Designing a minibinder against an HK97 gp10 family phage protein from Pseudodesulfovibrio senegalensis

Target sequence: MHLGDNIMKMTTDINKALKQLNKAQRATERQLKKAMTKAAMQFEAESVKRSPIDEGHLQSSHRHKVEQNGSDTTAIVYIPTNSPASDYAIYMHEGTYTLGPTSLQKQGSVGVRVGKKYMERALLEEEDKIIATIVRELKRNLK

Starting binder sequence: MTEEDLKRVFELIEDVMKKYNARIIRLYAKMPDGTFPVYLAVLYNGKFYFFDPEDADSPEEAAKAVIENFEEVVKEVEEE

Co-folded model of the target and the binder:
């Protein structure tokens, strides 16, 4: 066994390990983005389900996004501040009001309470299922 | 806990998570007038670890609790 052979093997092994680490890191970031996007879509759907309804403007104002910055992956479900529905969205989330007939019918159909704190309740009440979605999506591609 | 407090918690834990090659995962709501509670999880060693700093008196105490609990996870992983 020659010293040069050991040095070349060590160099090759180091380069291979660095390439595998970089490949795994890129795959993890892509997989995290996909998983968190599905989680955000699920959270958004549950908030929409719990939202009061008139003409559908509150429901259609829901958005989601996923941002990655360094080692941080953040999923956000939101209603844009520049949405025509933004003041209505705040009032329907925080305010006190009586459900109209369309919202009462929706409540009966969807099987969850429609109204106040619709987005907050979506996260809190569906927490385990949303987490399970993230775990399931990441397990598809983890070694 | 306010949005600014939550940002402070994340700033305080970031270096520790980077040290261990852990990934911070956040899921939160954002209404036009503010944000709602953040769900904090860390992906470390191929697993999720969930942390709940709700009862801390300050973002500094919350971050300390998260770091302490996470470092216990690291110790357990290293012992296996």
């Amino acid at each position: 066994m020659h010293l040069g052979d050991n040095i070349m093997k060590m160099t090759t092994d180091i380069n291979k390990a660095l390439k595998q680490l970089n490949k795994a890191q890129r795959a993890t970031e892509r997989q995290l983005k996909k998983a968190m996007t599905k989680a955000a879509m699920q959270f958004e759907a549950e908030s929409v389900k719990r939202s009061p309804i008139d003409e559908g403007h509150l429901q259609s104002s829901h958005r989601h996004k996923v941002e990655q910055n360094g080692s941080d992956t953040t999923a956000i479900v939101y209603i844009p501040t520049n949405s025509p529905a933004s003041d209505y969205a705040i009032y329907m989330h925080e305010g006190t009001y009586t459900l109209g007939p369309t919202s009462l019918q929706k409540q009966g159909s969807v099987g969850v309470r429609v109204g106040k704190k619709y987005m907050e309740r979506a996260l809190l009440e569906e927490e385990d299922k949303i987490i399970a979605t993230i775990v399931r999506e990441l397990k598809r591609n983890l070694k | 806990m306010t949005e600014e407090d939550l940002k402070r918690v994340f700033e305080l834990i970031e270096d520790v998570m980077k040290k261990y090659n852990a990934r911070i995962i956040r899921l939160y709501a954002k209404m036009p007038d503010g944000t709602f509670p953040v769900y904090l999880a860390v992906l470390y060693n191929g697993k999720f670890y969930f942390f709940d700093p709700e009862d801390a008196d300050s973002p500094e105490e919350a971050a300390k609790a998260v770091i302490e609990n996470f470092e216990e996870v690291v110790k357990e992983v290293e012992e296996e």

All structures and outcomes here are predicted by computation, and none has been checked by experiment.

Candidate 1 makes the mutation E14R in the binder's first helix, where E14 has no steady contact with the target. Does this loosen the predicted hold?

Result: No, the modelled hold becomes firmer, and E14R is kept. R14 forms a salt bridge with the target's D72. Putting a positive charge in place of a negative one near this aspartate probably explains the gain.

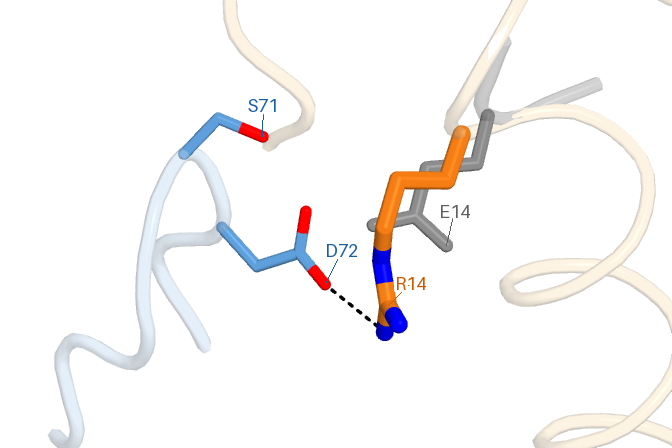
E14R beside the target's S71 and D72, with the old side chain in gray, the new one in orange and target residues in blue. Dashes in these pictures mark polar contacts in a single prediction; the text follows the consensus of the predictions, so the two can differ.

Candidate 2 makes R26N in the first strand. R26 shares backbone hydrogen bonds with the target's T73 and A75, and both packs against and hydrogen-bonds to T74. Is the variant expected to hold on as well as the best design so far?

Result: Yes, and even better, so R26N stays. N26 keeps the backbone pairing and the packing but loses the bond to T74. With R14 already serving the target's D72, a second arginine nearby may be surplus.

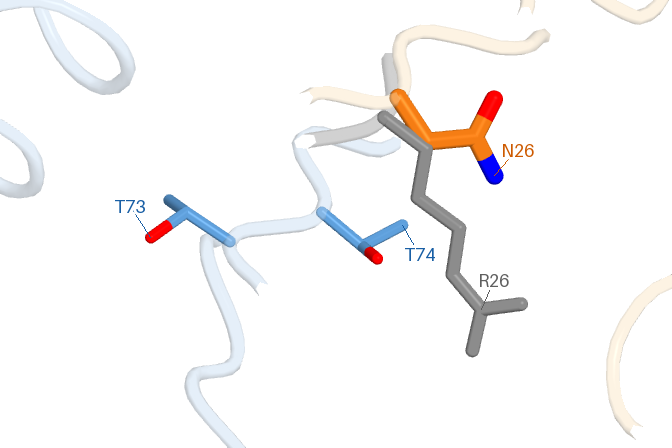
R26N with the target's T73 and T74.

Candidate 3 combines I25L and T35V. I25, in the first strand, rests on the target's L32 and M36, while T35, in the second, only grazes E94. Which is predicted to bind more strongly, this variant or the best design so far?

Result: The variant appears stronger, and both mutations carry forward. L25 meets the same hydrophobic residues and V35 has no steady contact, so the contacts don't explain the gain.

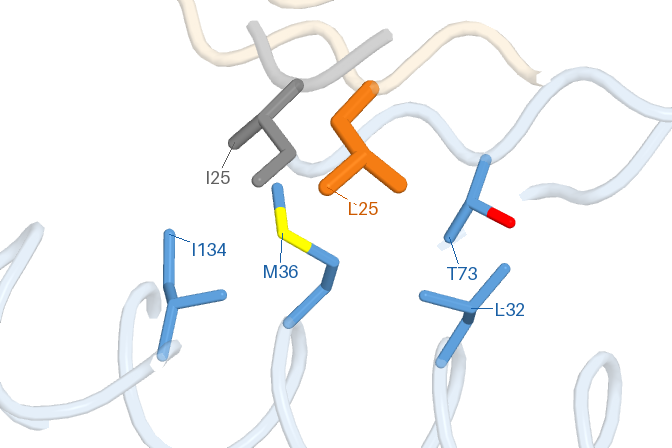
I25L among the target's L32, M36, T73 and I134.

Candidate 4 brings A22P, R23Y, F48W and F50W. Loop residue A22 brushes the target's S71, and R23, opening the first strand, lies against L32 and S71. In the third strand, F48 meets the target's I134 and F50 its I131. What is the verdict?

Result: Unfavourable, with weaker predicted binding, so the set is dropped. P22 still brushes S71, Y23 lies on the target's Q25 and L32, W48 moves to L138, and W50 stays on I131. The larger rings may fit poorly, or proline may strain the loop.

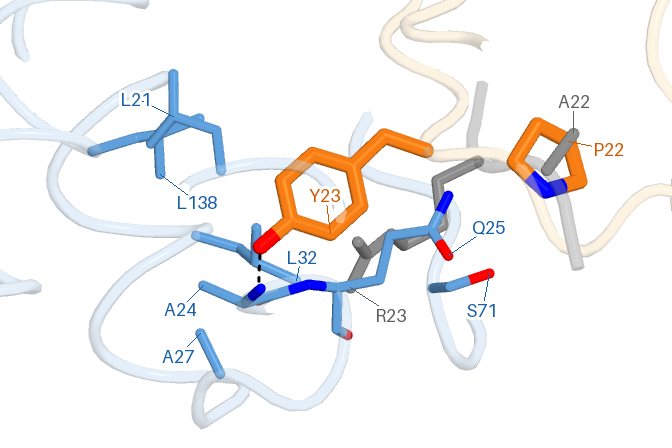
R23Y and A22P near the target's Q25, A27, L32 and S71.

Candidate 5 pairs A22P with D55S, both in loops. A22 skims the target's S71, and D55 has no lasting contact. What happens to predicted affinity?

Result: It falls, and neither mutation is kept. Their contacts hardly change, but the binder shifts and its R23 leaves the target's S71. A22P is common to this loss and the previous one, which makes it a suspect, though it is never tried alone.

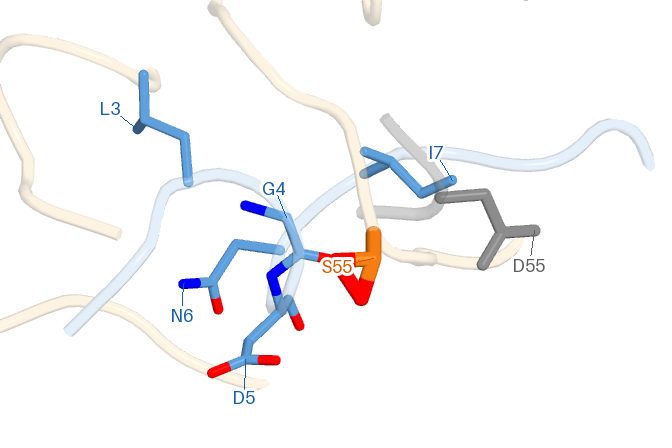
D55S, with the old binder laid onto the new pose, near the target's L3, G4, D5, N6 and I7.

Candidate 6 makes Y28V and L43Y. Y28, in the first strand, covers the target's T74 and I76 and pairs through its backbone with A75 and V77. L43, in the second, barely reaches the target's L32. Which way does computed affinity move?

Result: Downward, and the pair is discarded. V28 retains the backbone bonds and T74 but loses I76, Y43 meets the target's A27, and the pose shifts. Valine may be too short to cover this strand, although the added bulk at 43 could also be responsible.

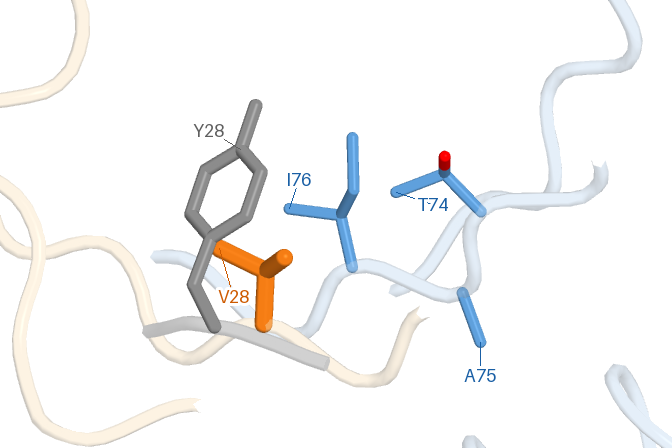
Y28V over the target's T74, A75 and I76.

Candidate 7 introduces A29M, P32R and N69H. A29, in the first strand, sits against the target's F43 and M119, and P32, in the following loop, nestles among I79, T81, S86 and I90. The binder's N69, in its second helix, makes no steady contact. Is the modelled hold reduced?

Result: Yes, greatly, and all are rejected. No reliable pose emerges, so new contacts cannot be read. Long side chains at 29 and 32 plausibly crowd sites suited to compact ones.

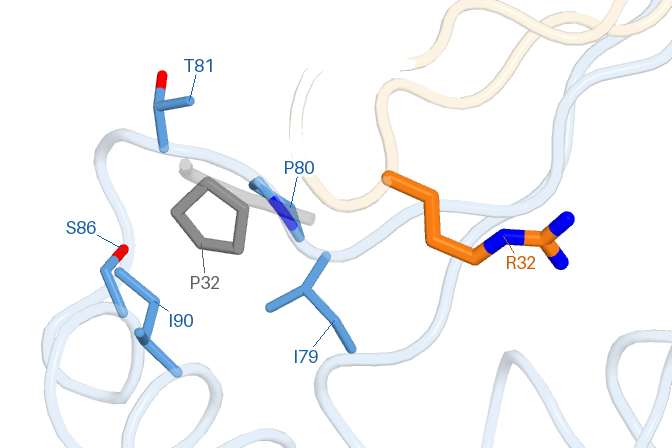
P32R, laid onto the earlier design's pose, with the target's I79, P80, T81, S86 and I90.

Candidate 8 makes P32L alone, replacing the proline that touches the target's I79, T81, S86 and I90. Is the variant predicted to hold on as well as before?

Result: No, it is expected to hold far less well, and proline stays. The leucine retains only I90, the pose shifts, and the binder's L25 and K30 lose packing too. Hydrophobicity seems insufficient here: proline's ring probably both fits the site and fixes the loop's shape.

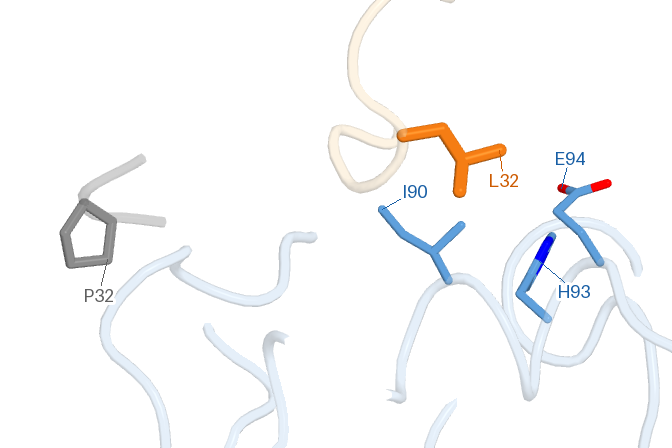
P32L, with the old binder laid onto the new pose, beside the target's I90, H93 and E94.

Candidate 9 combines I24D, V38L and Y39L. I24, in the first strand, pairs with the backbone of the target's S71 and T73 and leans on D72. In the second strand, V38 has no steady contact and Y39 lies on the target's E127. How does the variant rank against the best design so far?

Result: The variant is predicted to bind more strongly, and all three are adopted. L38 reaches the target's F43 and L123, and L39 meets I131. D24 keeps the pairing and adds a hydrogen bond to S71, though it sits near the like-charged D72. The new hydrophobic packing is a plausible source of the gain, but is not isolated.

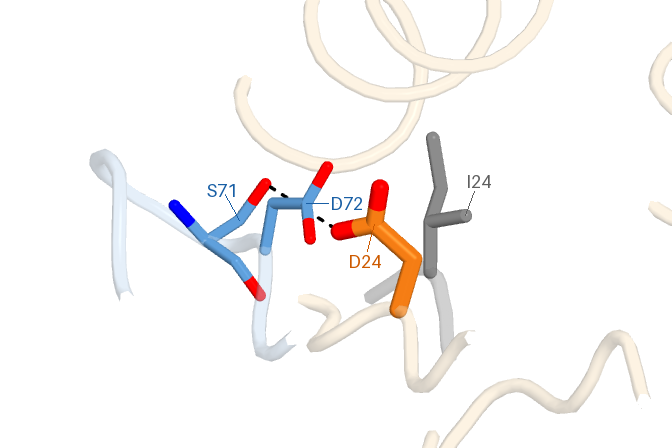
I24D beside the target's S71 and D72.

Candidate 10 makes L25V, shortening the side chain that rests on the target's L32 and M36. What is the verdict?

Result: Neutral, with predicted binding about unchanged, so L25 remains. V25 keeps M36 but loses L32, and the pose shifts. This patch apparently tolerates a smaller hydrophobic residue.

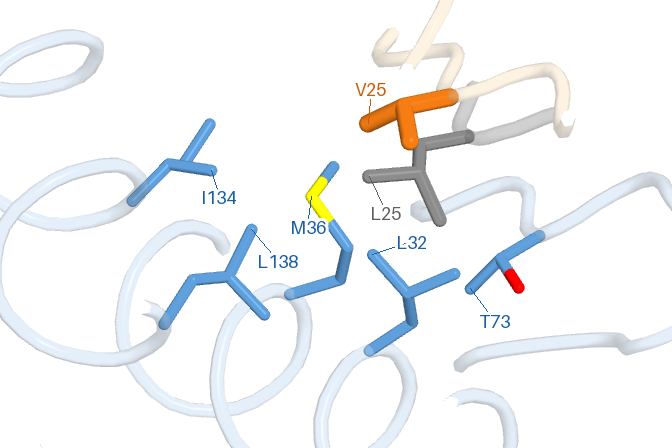
L25V among the target's L32, M36, T73, I134 and L138.

Candidate 11 brings N21Q, D24N and L43V. Loop residue N21 has no lasting contact, D24 bonds to the target's S71 and T73 beside D72, and L43 now touches L142. What becomes of computed affinity?

Result: It holds steady, and the set is not adopted. Q21 reaches the target's L18, N24 hydrogen-bonds to D72, and V43 only grazes L32. Relief of charge repulsion may be offset by lost contacts, including the binder's F10 on the target's T74.

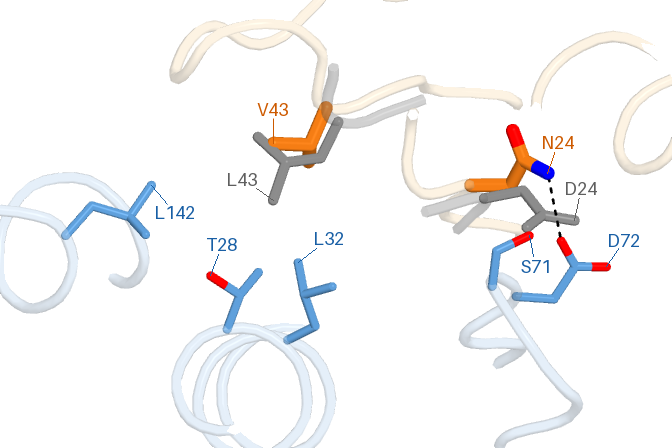
D24N and L43V with the target's T28, L32, S71, D72 and L142.

Candidate 12 makes F36L in the second strand, where F36 lies against the target's M119 and E120. In which direction does predicted affinity move?

Result: It stays about level, and F36 is retained. L36 makes only glancing contact with the target's H93, M119 and E120, suggesting that the ring's packing contributes little.

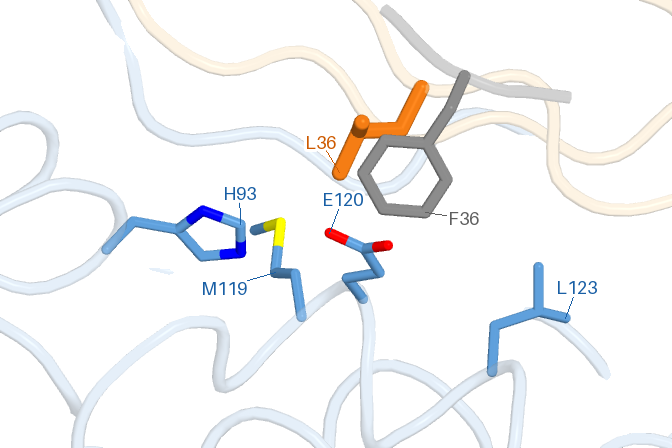
F36L near the target's H93, M119, E120 and L123.

Candidate 13 combines Y28F, F36V and L39V. Y28 covers the target's T74 and I76, F36 meets M119 and E120, and L39 touches I131. Does the predicted hold weaken?

Result: Yes, the modelled hold is reduced, and none is kept. F28 preserves tyrosine's contacts, V36 meets the target's H93 and M119, and V39 trades I131 for L123 and E127. Losing I131 may matter, but so may the hydrogen bonds that the binder's D24 and N26 lose to the target's S71 and D72.

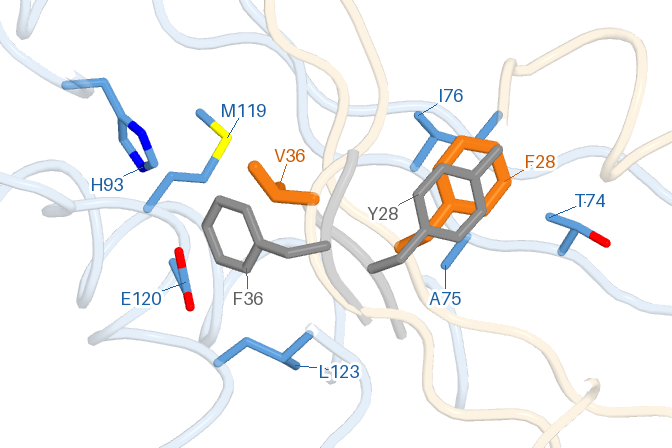
Y28F and F36V with the target's T74, I76, H93, M119 and E120.

Candidate 14 makes R14K, D24N, D33A and L38D. R14 bonds to the target's D72 and N69, and D24 pairs with S71 and T73. Loop residue D33 touches the target's I90 near the like-charged E94, and L38 rests on F43 and L123. Is the variant expected to hold on as well as before?

Result: No, its predicted hold is much poorer, and it is discarded. K14 loses the salt bridge, A33 loses steady contact, and D38 hardly reaches L123, while N24 keeps the pairing. The missing salt bridge and a charge facing a hydrophobic patch are both likely costs.

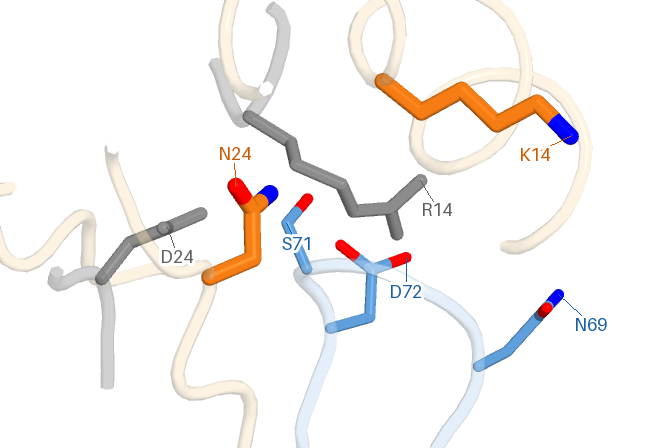
D24N and R14K beside the target's N69, S71 and D72.

Candidate 15 makes D24A. Besides its backbone pairing, D24 hydrogen-bonds to the target's S71 and lies close to D72. Which is predicted to bind more strongly, the variant or the best design so far?

Result: Neither; they look equivalent, and D24 stays. A24 keeps the pairing while shedding both the extra bond and the repulsion. The backbone seems to matter most here, which points toward the leucines as the source of candidate 9's gain.

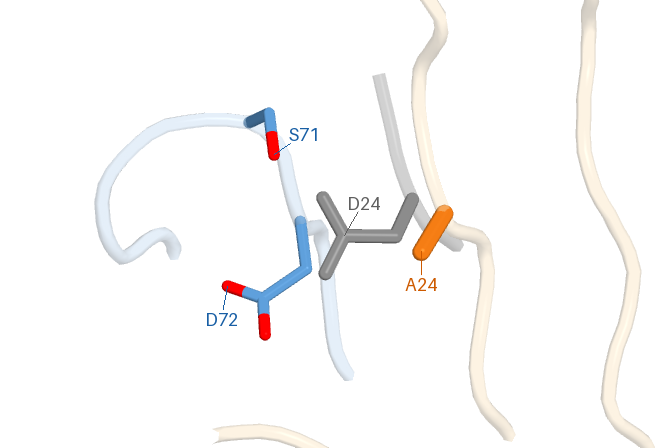
D24A beside the target's S71 and D72.

Candidate 16 makes L25I, restoring the original residue where leucine touches the target's L32 and M36. What is the verdict?

Result: Neutral, as predicted binding hardly changes, and L25 stays. I25 meets the same partners. Candidate 3's gain may therefore owe something to T35V, although the surrounding design has since changed.

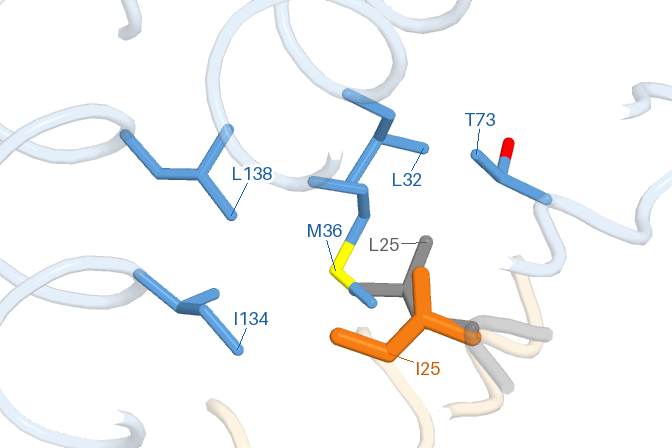
L25I among the target's L32, M36, T73, I134 and L138.

Candidate 17 pairs L25Q with F48M. L25 rests on the target's L32 and M36, and F48 now lies on L138 and L142. What happens to modelled affinity?

Result: It falls, and both are dropped. Q25 keeps the packing and adds hydrogen bonds to the target's S71 and T73, but M48 only skims L32 and L138, and the pose shifts. The new bonds may not repay burying a polar group, or the lost packing at 48 may be the cost.

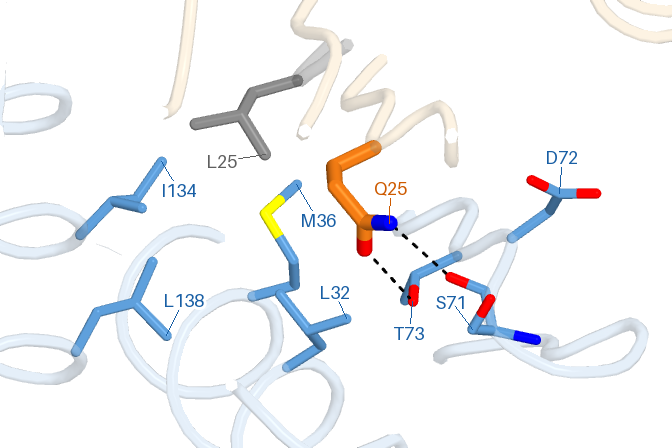
L25Q with the target's L32, M36, S71 and T73.

Candidate 18 brings M17A, N21G, P37L and F48L. M17, in the first helix, grazes the target's S71, and N21 has no steady contact. P37, in the second strand, brushes the target's L123, and F48 lies on L138 and L142. Which way does predicted affinity go?

Result: Upward, and all four carry forward. A17 and G21 make no steady contact, L37 still brushes L123, and L48 keeps only L138. The contacts don't explain the gain, which might arise within the binder's own fold.

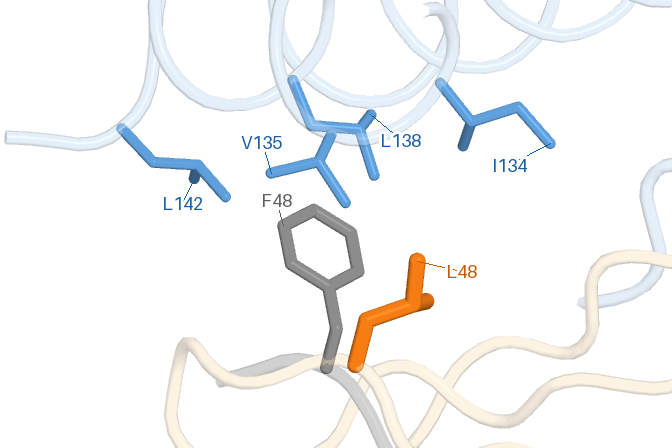
F48L near the target's I134, V135, L138 and L142.

Candidate 19 makes F10T and P32A. F10, in the first helix, packs against the target's T74, and P32 sits among I79, T81, S86 and I90. Is the computed hold reduced?

Result: Yes, sharply, and neither is kept. T10 barely reaches the target's D72, A32 retains only I90, and the binder's R14 loses its salt bridge. This fits a need for proline at 32, though F10T may share the blame.

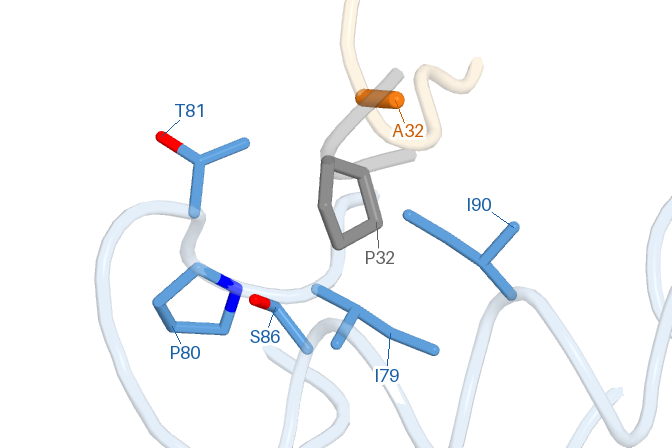
P32A with the target's I79, P80, T81, S86 and I90.

The best design overall is candidate 18, with a confidently modelled interface and far better predicted binding than the start. It carries E14R, M17A, N21G, I24D, I25L, R26N, T35V, P37L, V38L, Y39L and F48L.

Final binder sequence: MTEEDLKRVFELIRDVAKKYGARDLNLYAKMPDGVFLLLLAVLYNGKLYFFDPEDADSPEEAAKAVIENFEEVVKEVEEE

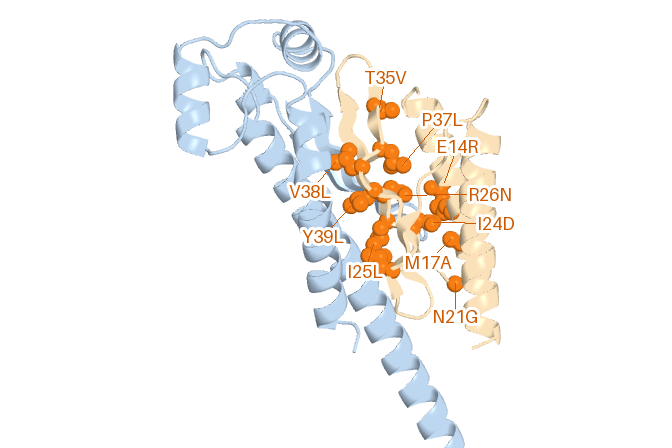
The final complex, with the target in pale blue, the binder in pale orange and side chains that differ from the start as orange spheres.

The predictions favor a binder strand that pairs, through positions 24, 26, 28 and 30, with the target's backbone from S71 to I79. Position 24 accepts aspartate, alanine or probably asparagine, and 26 does better with asparagine than arginine. Position 25 suits leucine, isoleucine or valine against the target's hydrophobic L32 and M36 patch. The best design also retains Y28 over the target's T74 and I76, a small A29 against F43 and M119, and M31 among I79, A89, H93 and M119, though none of these is varied alone.

Beyond the strand, the predictions favor proline at 32 and arginine at 14, facing the target's D72. Hydrophobic side chains complete the modelled interface: the binder's F10 on the target's T74, L38 on F43 and L123, L39 and F50 on I131, and L48 on L138.

The clearest thing to avoid is replacing P32, since every variant that does so is predicted to bind far worse. On evidence from combined mutations only, the predictions also argue for caution with proline at 22, a polar residue at 25, a charge at 38, tryptophans at 48 and 50, and shorter side chains at 10, 14, 28 and 39.